# A nanobody against the sulfur carrier ThiS

ThiS is a small sulfur carrier protein involved in bacterial thiamine biosynthesis, and this one comes from Pseudomonadota. The site in question spans several strands, the adjoining loops and a little helix. The binder was a 122-residue nanobody.

Target sequence: MPKTEGGGNKLKTENTINIEINTTPFQVAKQSTVESALTEFNAKPPYAVLLNEQFLPNSLYPRTRLTEGDKLEVISAIQGG

Starting nanobody: QVQLQESGGGLVQAGGSLRLSCAASGNTSNILLDGWYRQAPGKEREFVASITSNGRTKYADSVKGRFTISRDNAKNTVYLQMNSLKPEDTAVYYCAVIRLENPEADDFQQYWGQGTQVTVSS

Numbering runs sequentially along each chain, with no antibody numbering scheme. All structures here were computed, not measured, so every effect on binding is a prediction.

At the start, the nanobody's CDR1 lay against target A48, L50, I75 and A77, while CDR3 covered P46 through A48, F55, N58 and A77. CDR2 faced the target's acidic E53 and E73, and two framework residues also met E53. Each variant added one mutation to the working design, the best sequence up to that point.

## The nonpolar face under CDR3 and CDR1

Our calculations indicated that F108→N, in CDR3, strongly disfavored complex formation. The phenylalanine had spread across target P46, Y47, A48, F55 and A77. Asparagine kept A48 and F55 and hydrogen-bonded to the Y47 backbone, while binder L100 and D106 picked up target P46 and P45, respectively. These gains apparently could not replace a broad nonpolar ring, and F108 stayed.

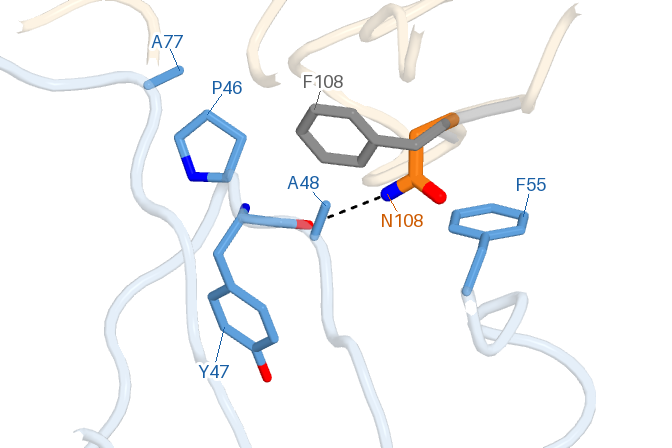
F108→N near target P46, Y47, A48, F55 and A77, with the old side chain gray, the new one orange and target residues blue. Here and below, any dashes link polar atoms that lie close in one sampled model; a bond that most other predictions lack is treated as absent in the text.

With L33→Y, in CDR1, predicted binding came out stronger, and this variant became the working design. Tyrosine met the same target residues as leucine, L50 and I75, but binder I98 now reached L50 and binder L100 reached P46. The larger ring may have filled this patch better and helped CDR3 settle.

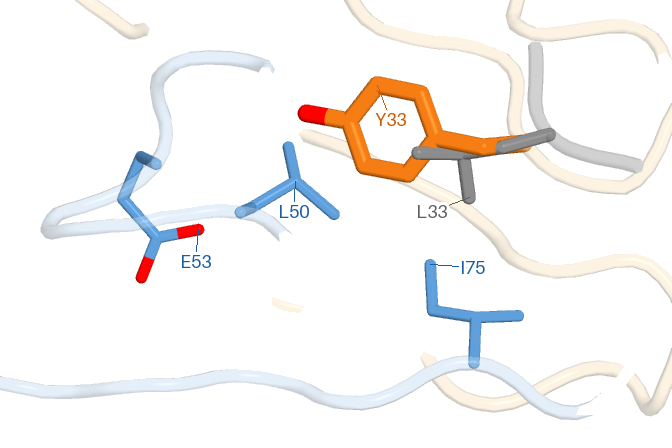
L33→Y beside target L50, E53 and I75.

## CDR2 and CDR1 along the strands

Introduced into CDR2, R56→I was a neutral change for predicted binding. Arginine had formed a salt bridge with target E73, whereas isoleucine made no lasting contact. That bridge seemed to contribute little, and the working design was left as it was.

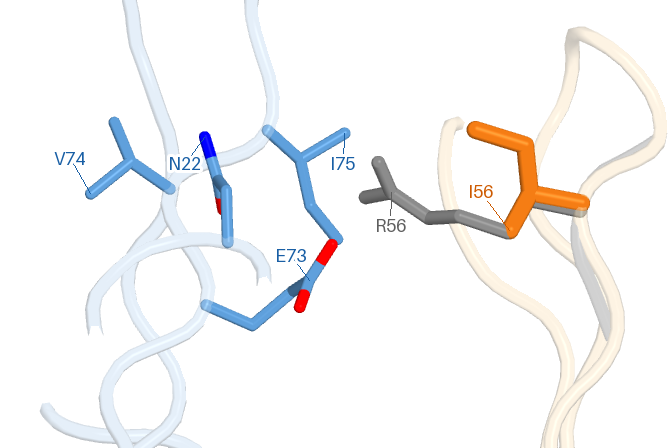
R56→I near target N22, E73, V74 and I75.

The Y33→I variant was dropped, with weaker predicted binding. Isoleucine held target I75 but lost L50. Binder I98 also lost L50, and the bridge from binder R56 to target E73 disappeared. A shorter, β-branched side chain probably could not span the patch, greasy though it was.

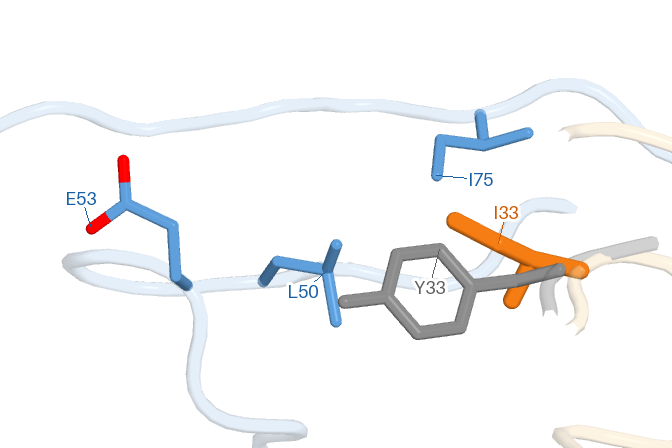
Y33→I beside target L50, E53 and I75.

Our calculations found R56→E neutral toward complex formation, so it was not kept. The salt bridge to target E73 gave way to no stable contact at all. Tolerating even a reversed charge suggested that this side chain could simply face the solvent.

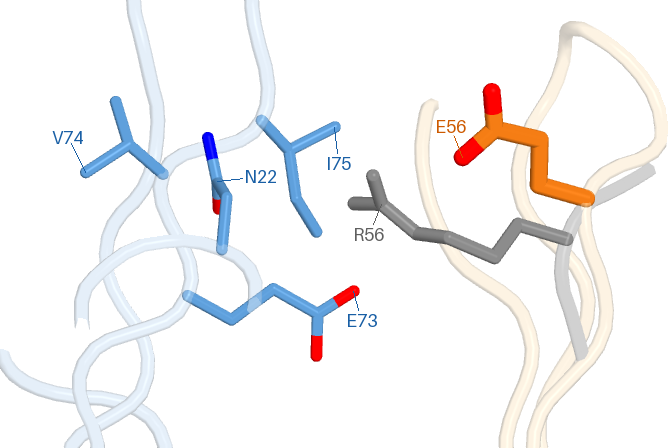
R56→E near target N22, E73, V74 and I75.

With L32→S, in CDR1, modeled binding came out weaker than for the working design. Leucine had rested against target I75 and A77, which serine only grazed. The small polar side chain likely left these nonpolar residues poorly covered.

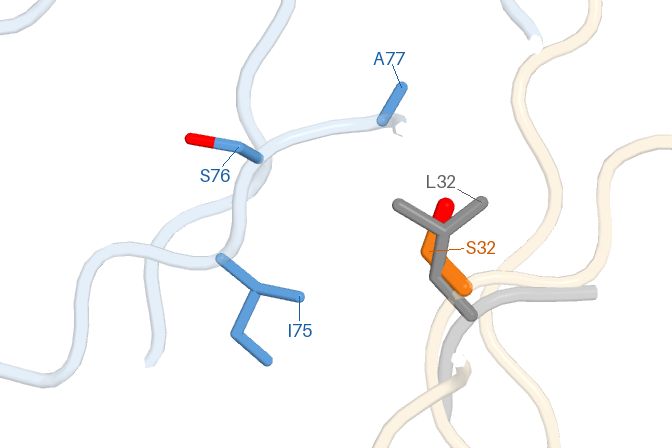
L32→S beside target I75, S76 and A77.

In CDR2, K58→G was a setback for predicted binding. Lysine had formed salt bridges with both target E53 and E73, and glycine offered nothing in their place. Unlike R56, this positive charge served two carboxylates, which may explain why it was missed.

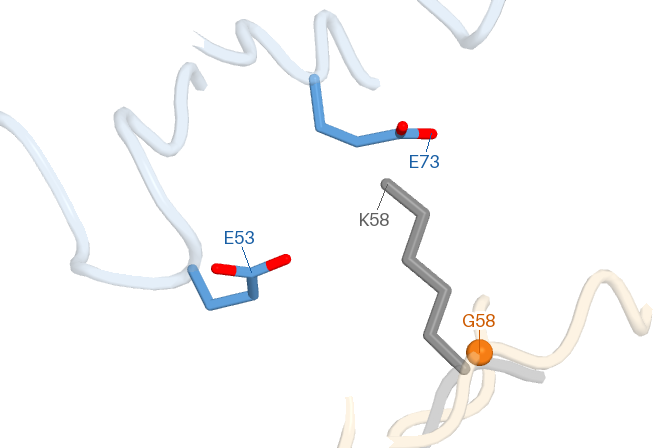
K58→G near target E53 and E73.

## CDR3 and CDR1 around target L50, F55 and P46

The I98→L variant, in CDR3, was predicted to bind worse and was set aside. Leucine still touched target L50 and F55, although binder F108 lost its contact with A77. Moving the side chain's branch point may have disturbed a close fit within the loop.

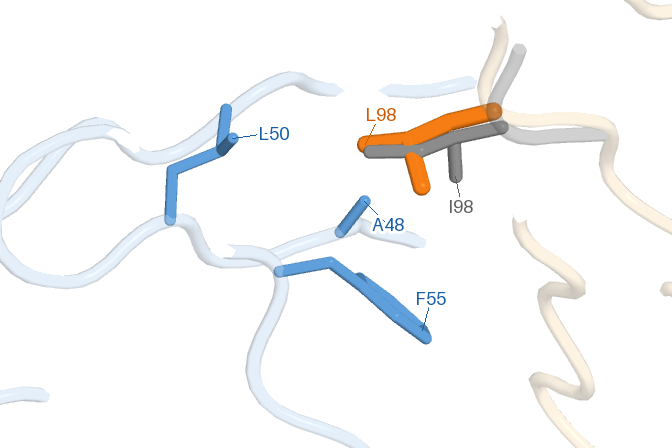
I98→L beside target A48, L50 and F55.

Calculations indicated that D106→Q, also in CDR3, neither favored nor disfavored the complex. Like aspartate, glutamine lay against target P46, hydrogen-bonded to the Y47 backbone and used its own backbone to bond with N58. The negative charge appeared dispensable, but without a gain the mutation was not adopted.

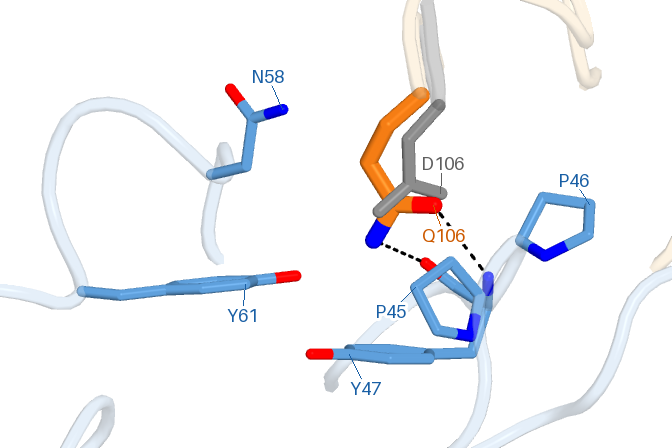
D106→Q near target P45, P46, Y47, N58 and Y61.

With Y33→Q, computed binding came out weaker than for the working design. Glutamine retained target I75 and lost L50, as isoleucine had. Its flexible chain and polar tip were presumably a poor substitute for a ring across two aliphatic side chains.

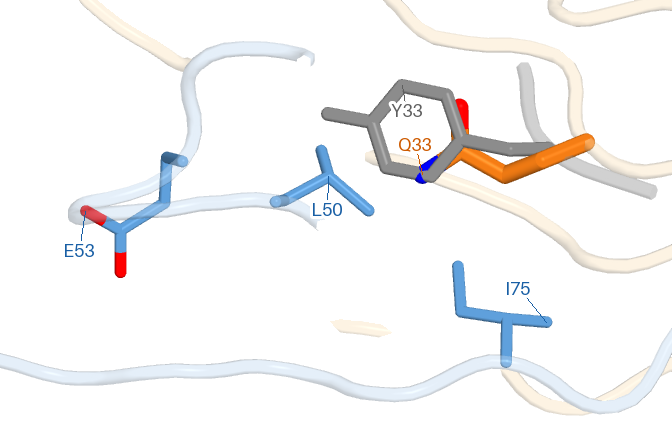
Y33→Q beside target L50, E53 and I75.

Placed in CDR3, Q110→V was a major setback for predicted binding. Both residues touched target F55, so the contacts did not explain the loss. Touching the same residue with a more hydrophobic side chain was evidently no guarantee of a good fit.

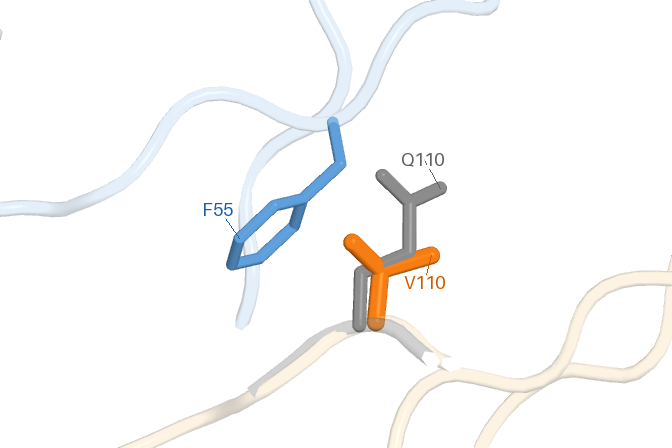
Q110→V beside target F55.

The P103→F variant, in CDR3, brought no predicted gain or loss and was passed over. Proline had only brushed target P46, and phenylalanine made fuller contact, but binder F108 lost A77. The two effects may have canceled, or neither may have mattered much.

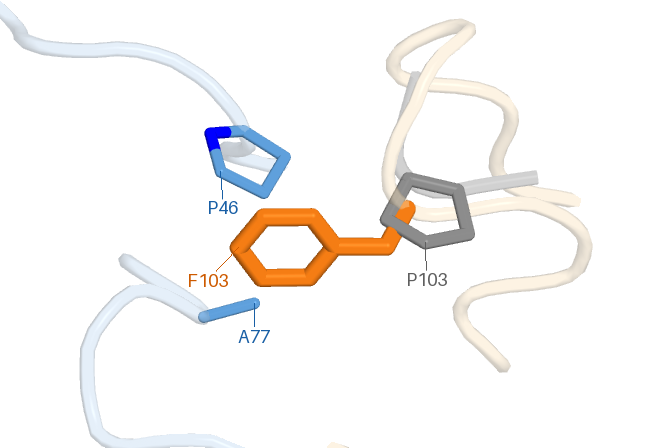
P103→F near target P46 and A77.

Our calculations showed Y33→E strongly disfavoring complex formation. Glutamate gave up both target L50 and I75 and brought its negative charge close to target E73. Binder K58 also lost its salt bridge to E53. Repulsion on top of lost packing would explain why this fared worse than the uncharged glutamine.

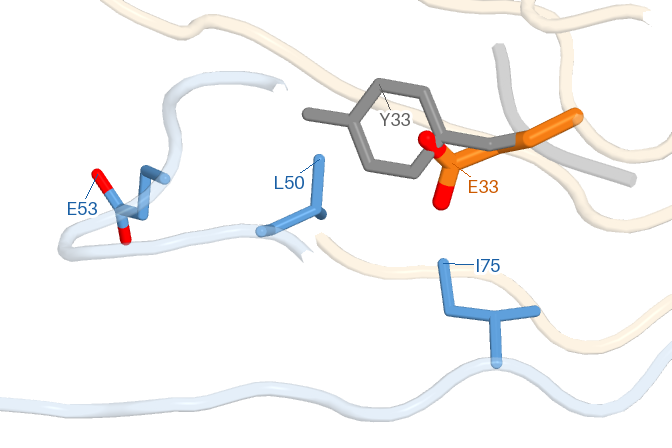
Y33→E beside target L50, E53 and I75.

With F108→H, predicted binding came out far weaker than for the working design. Histidine kept target P46, Y47, A48 and F55 and added a hydrogen bond to the Y47 backbone, losing only A77. That contact had also vanished in the neutral P103→F variant, so its loss alone was an unlikely cause. As with asparagine, putting a smaller, polar group on this nonpolar surface seemed the likelier problem.

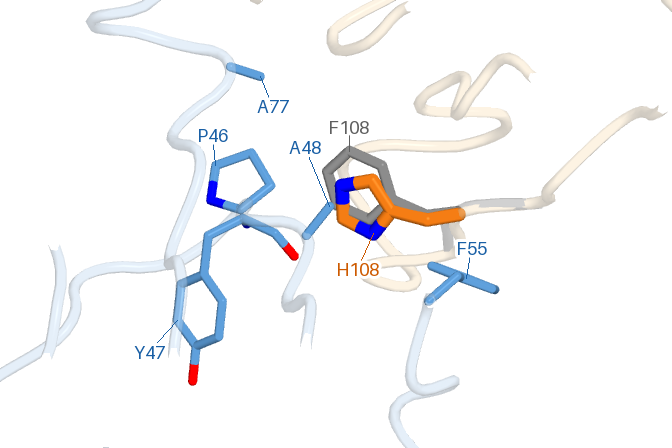
F108→H near target P46, Y47, A48, F55 and A77.

In the working design, I98→F was a severe setback for modeled binding. Isoleucine had contacted target L50 and F55, but the variant could not be placed reliably on the target, leaving no new contacts to interpret. Together with the leucine result, this hinted at a space that was particular about shape.

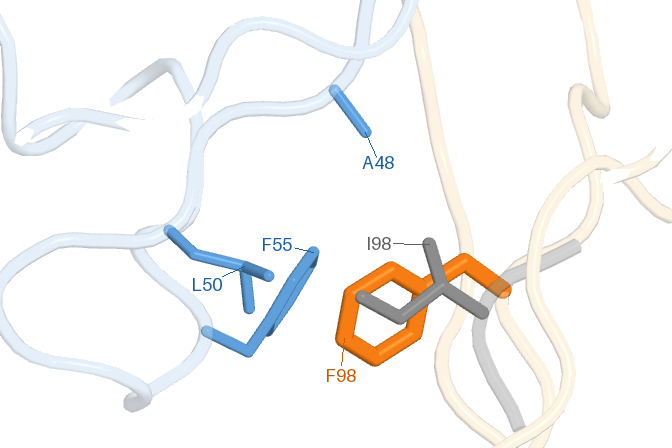
I98→F with target A48, L50 and F55.

The Y33→G variant was discarded, with much worse predicted binding. Its position on the target was also too uncertain to read. Removing the side chain that had covered target L50 and I75 plausibly took away an anchor, and glycine may have loosened CDR1 too.

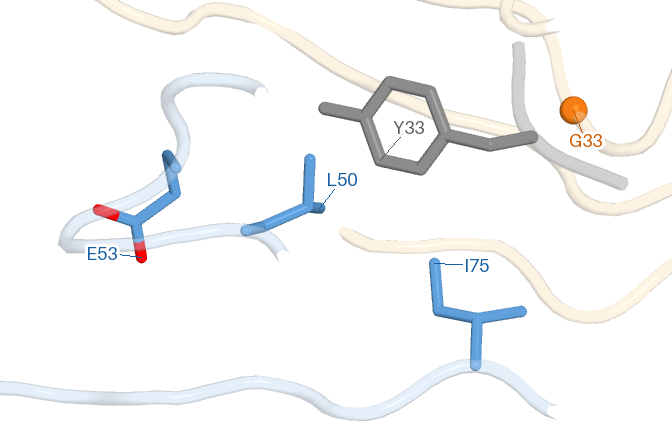
Y33→G with target L50, E53 and I75.

Our calculations indicated that D106→N favored complex formation, and the mutation was carried forward. Asparagine kept the hydrogen bond to the target's Y47 backbone and the backbone bond to N58. It gave up contact with P46, while binder A105 gained its own backbone hydrogen bond to N58. Since glutamine had removed the charge without benefit, the gain may have come from an amide of just this length letting the loop sit better.

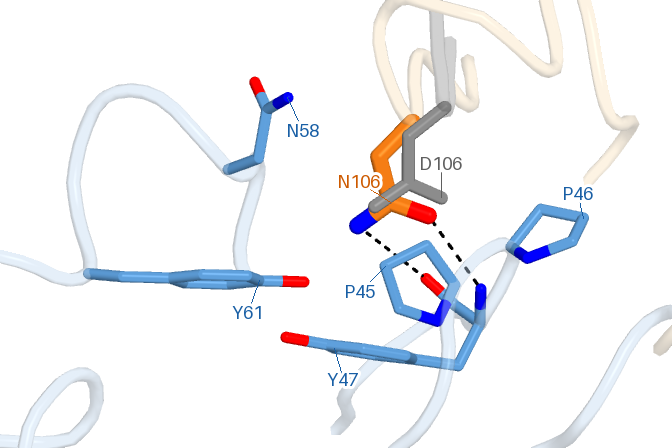
D106→N near target P45, P46, Y47, N58 and Y61.

## What ThiS wants from a binder

The best design combined L33→Y and D106→N. It was predicted to bind better than the starting nanobody, with a confidently modeled interface.

Final nanobody: QVQLQESGGGLVQAGGSLRLSCAASGNTSNILYDGWYRQAPGKEREFVASITSNGRTKYADSVKGRFTISRDNAKNTVYLQMNSLKPEDTAVYYCAVIRLENPEANDFQQYWGQGTQVTVSS

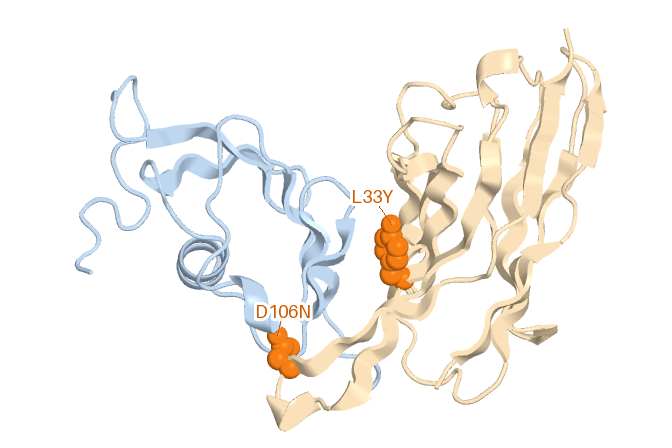
The final complex, with ThiS pale blue, the nanobody pale orange and side chains that differ from the start as orange spheres.

The predictions favored well-fitted cover for the target's nonpolar face. On the binder, that meant an aromatic Y33 across L50 and I75, a nonpolar L32 against I75 and A77, and F108 over P46, Y47, A48, F55 and A77. Binder I98, between L50 and F55, needed its particular shape, and Q110 suited F55 better than valine did.

Among the polar contacts, the models favored a positive binder K58 for target E53 and E73, and a short, neutral amide at binder 106 for the Y47 backbone, with the CDR3 backbone bonding to N58. Binder positions 56 and 103 tolerated the changes tried. The final model also had binder Y37 and F47 at target E53, and N54 hydrogen-bonded to Q79, though none of these was varied.

The predictions argued against shrinking the side chains at binder 32, 33 or 58, making 108 polar even for an extra hydrogen bond, swapping 98 for leucine or phenylalanine, and placing a negative charge at 33, close to the target's E73.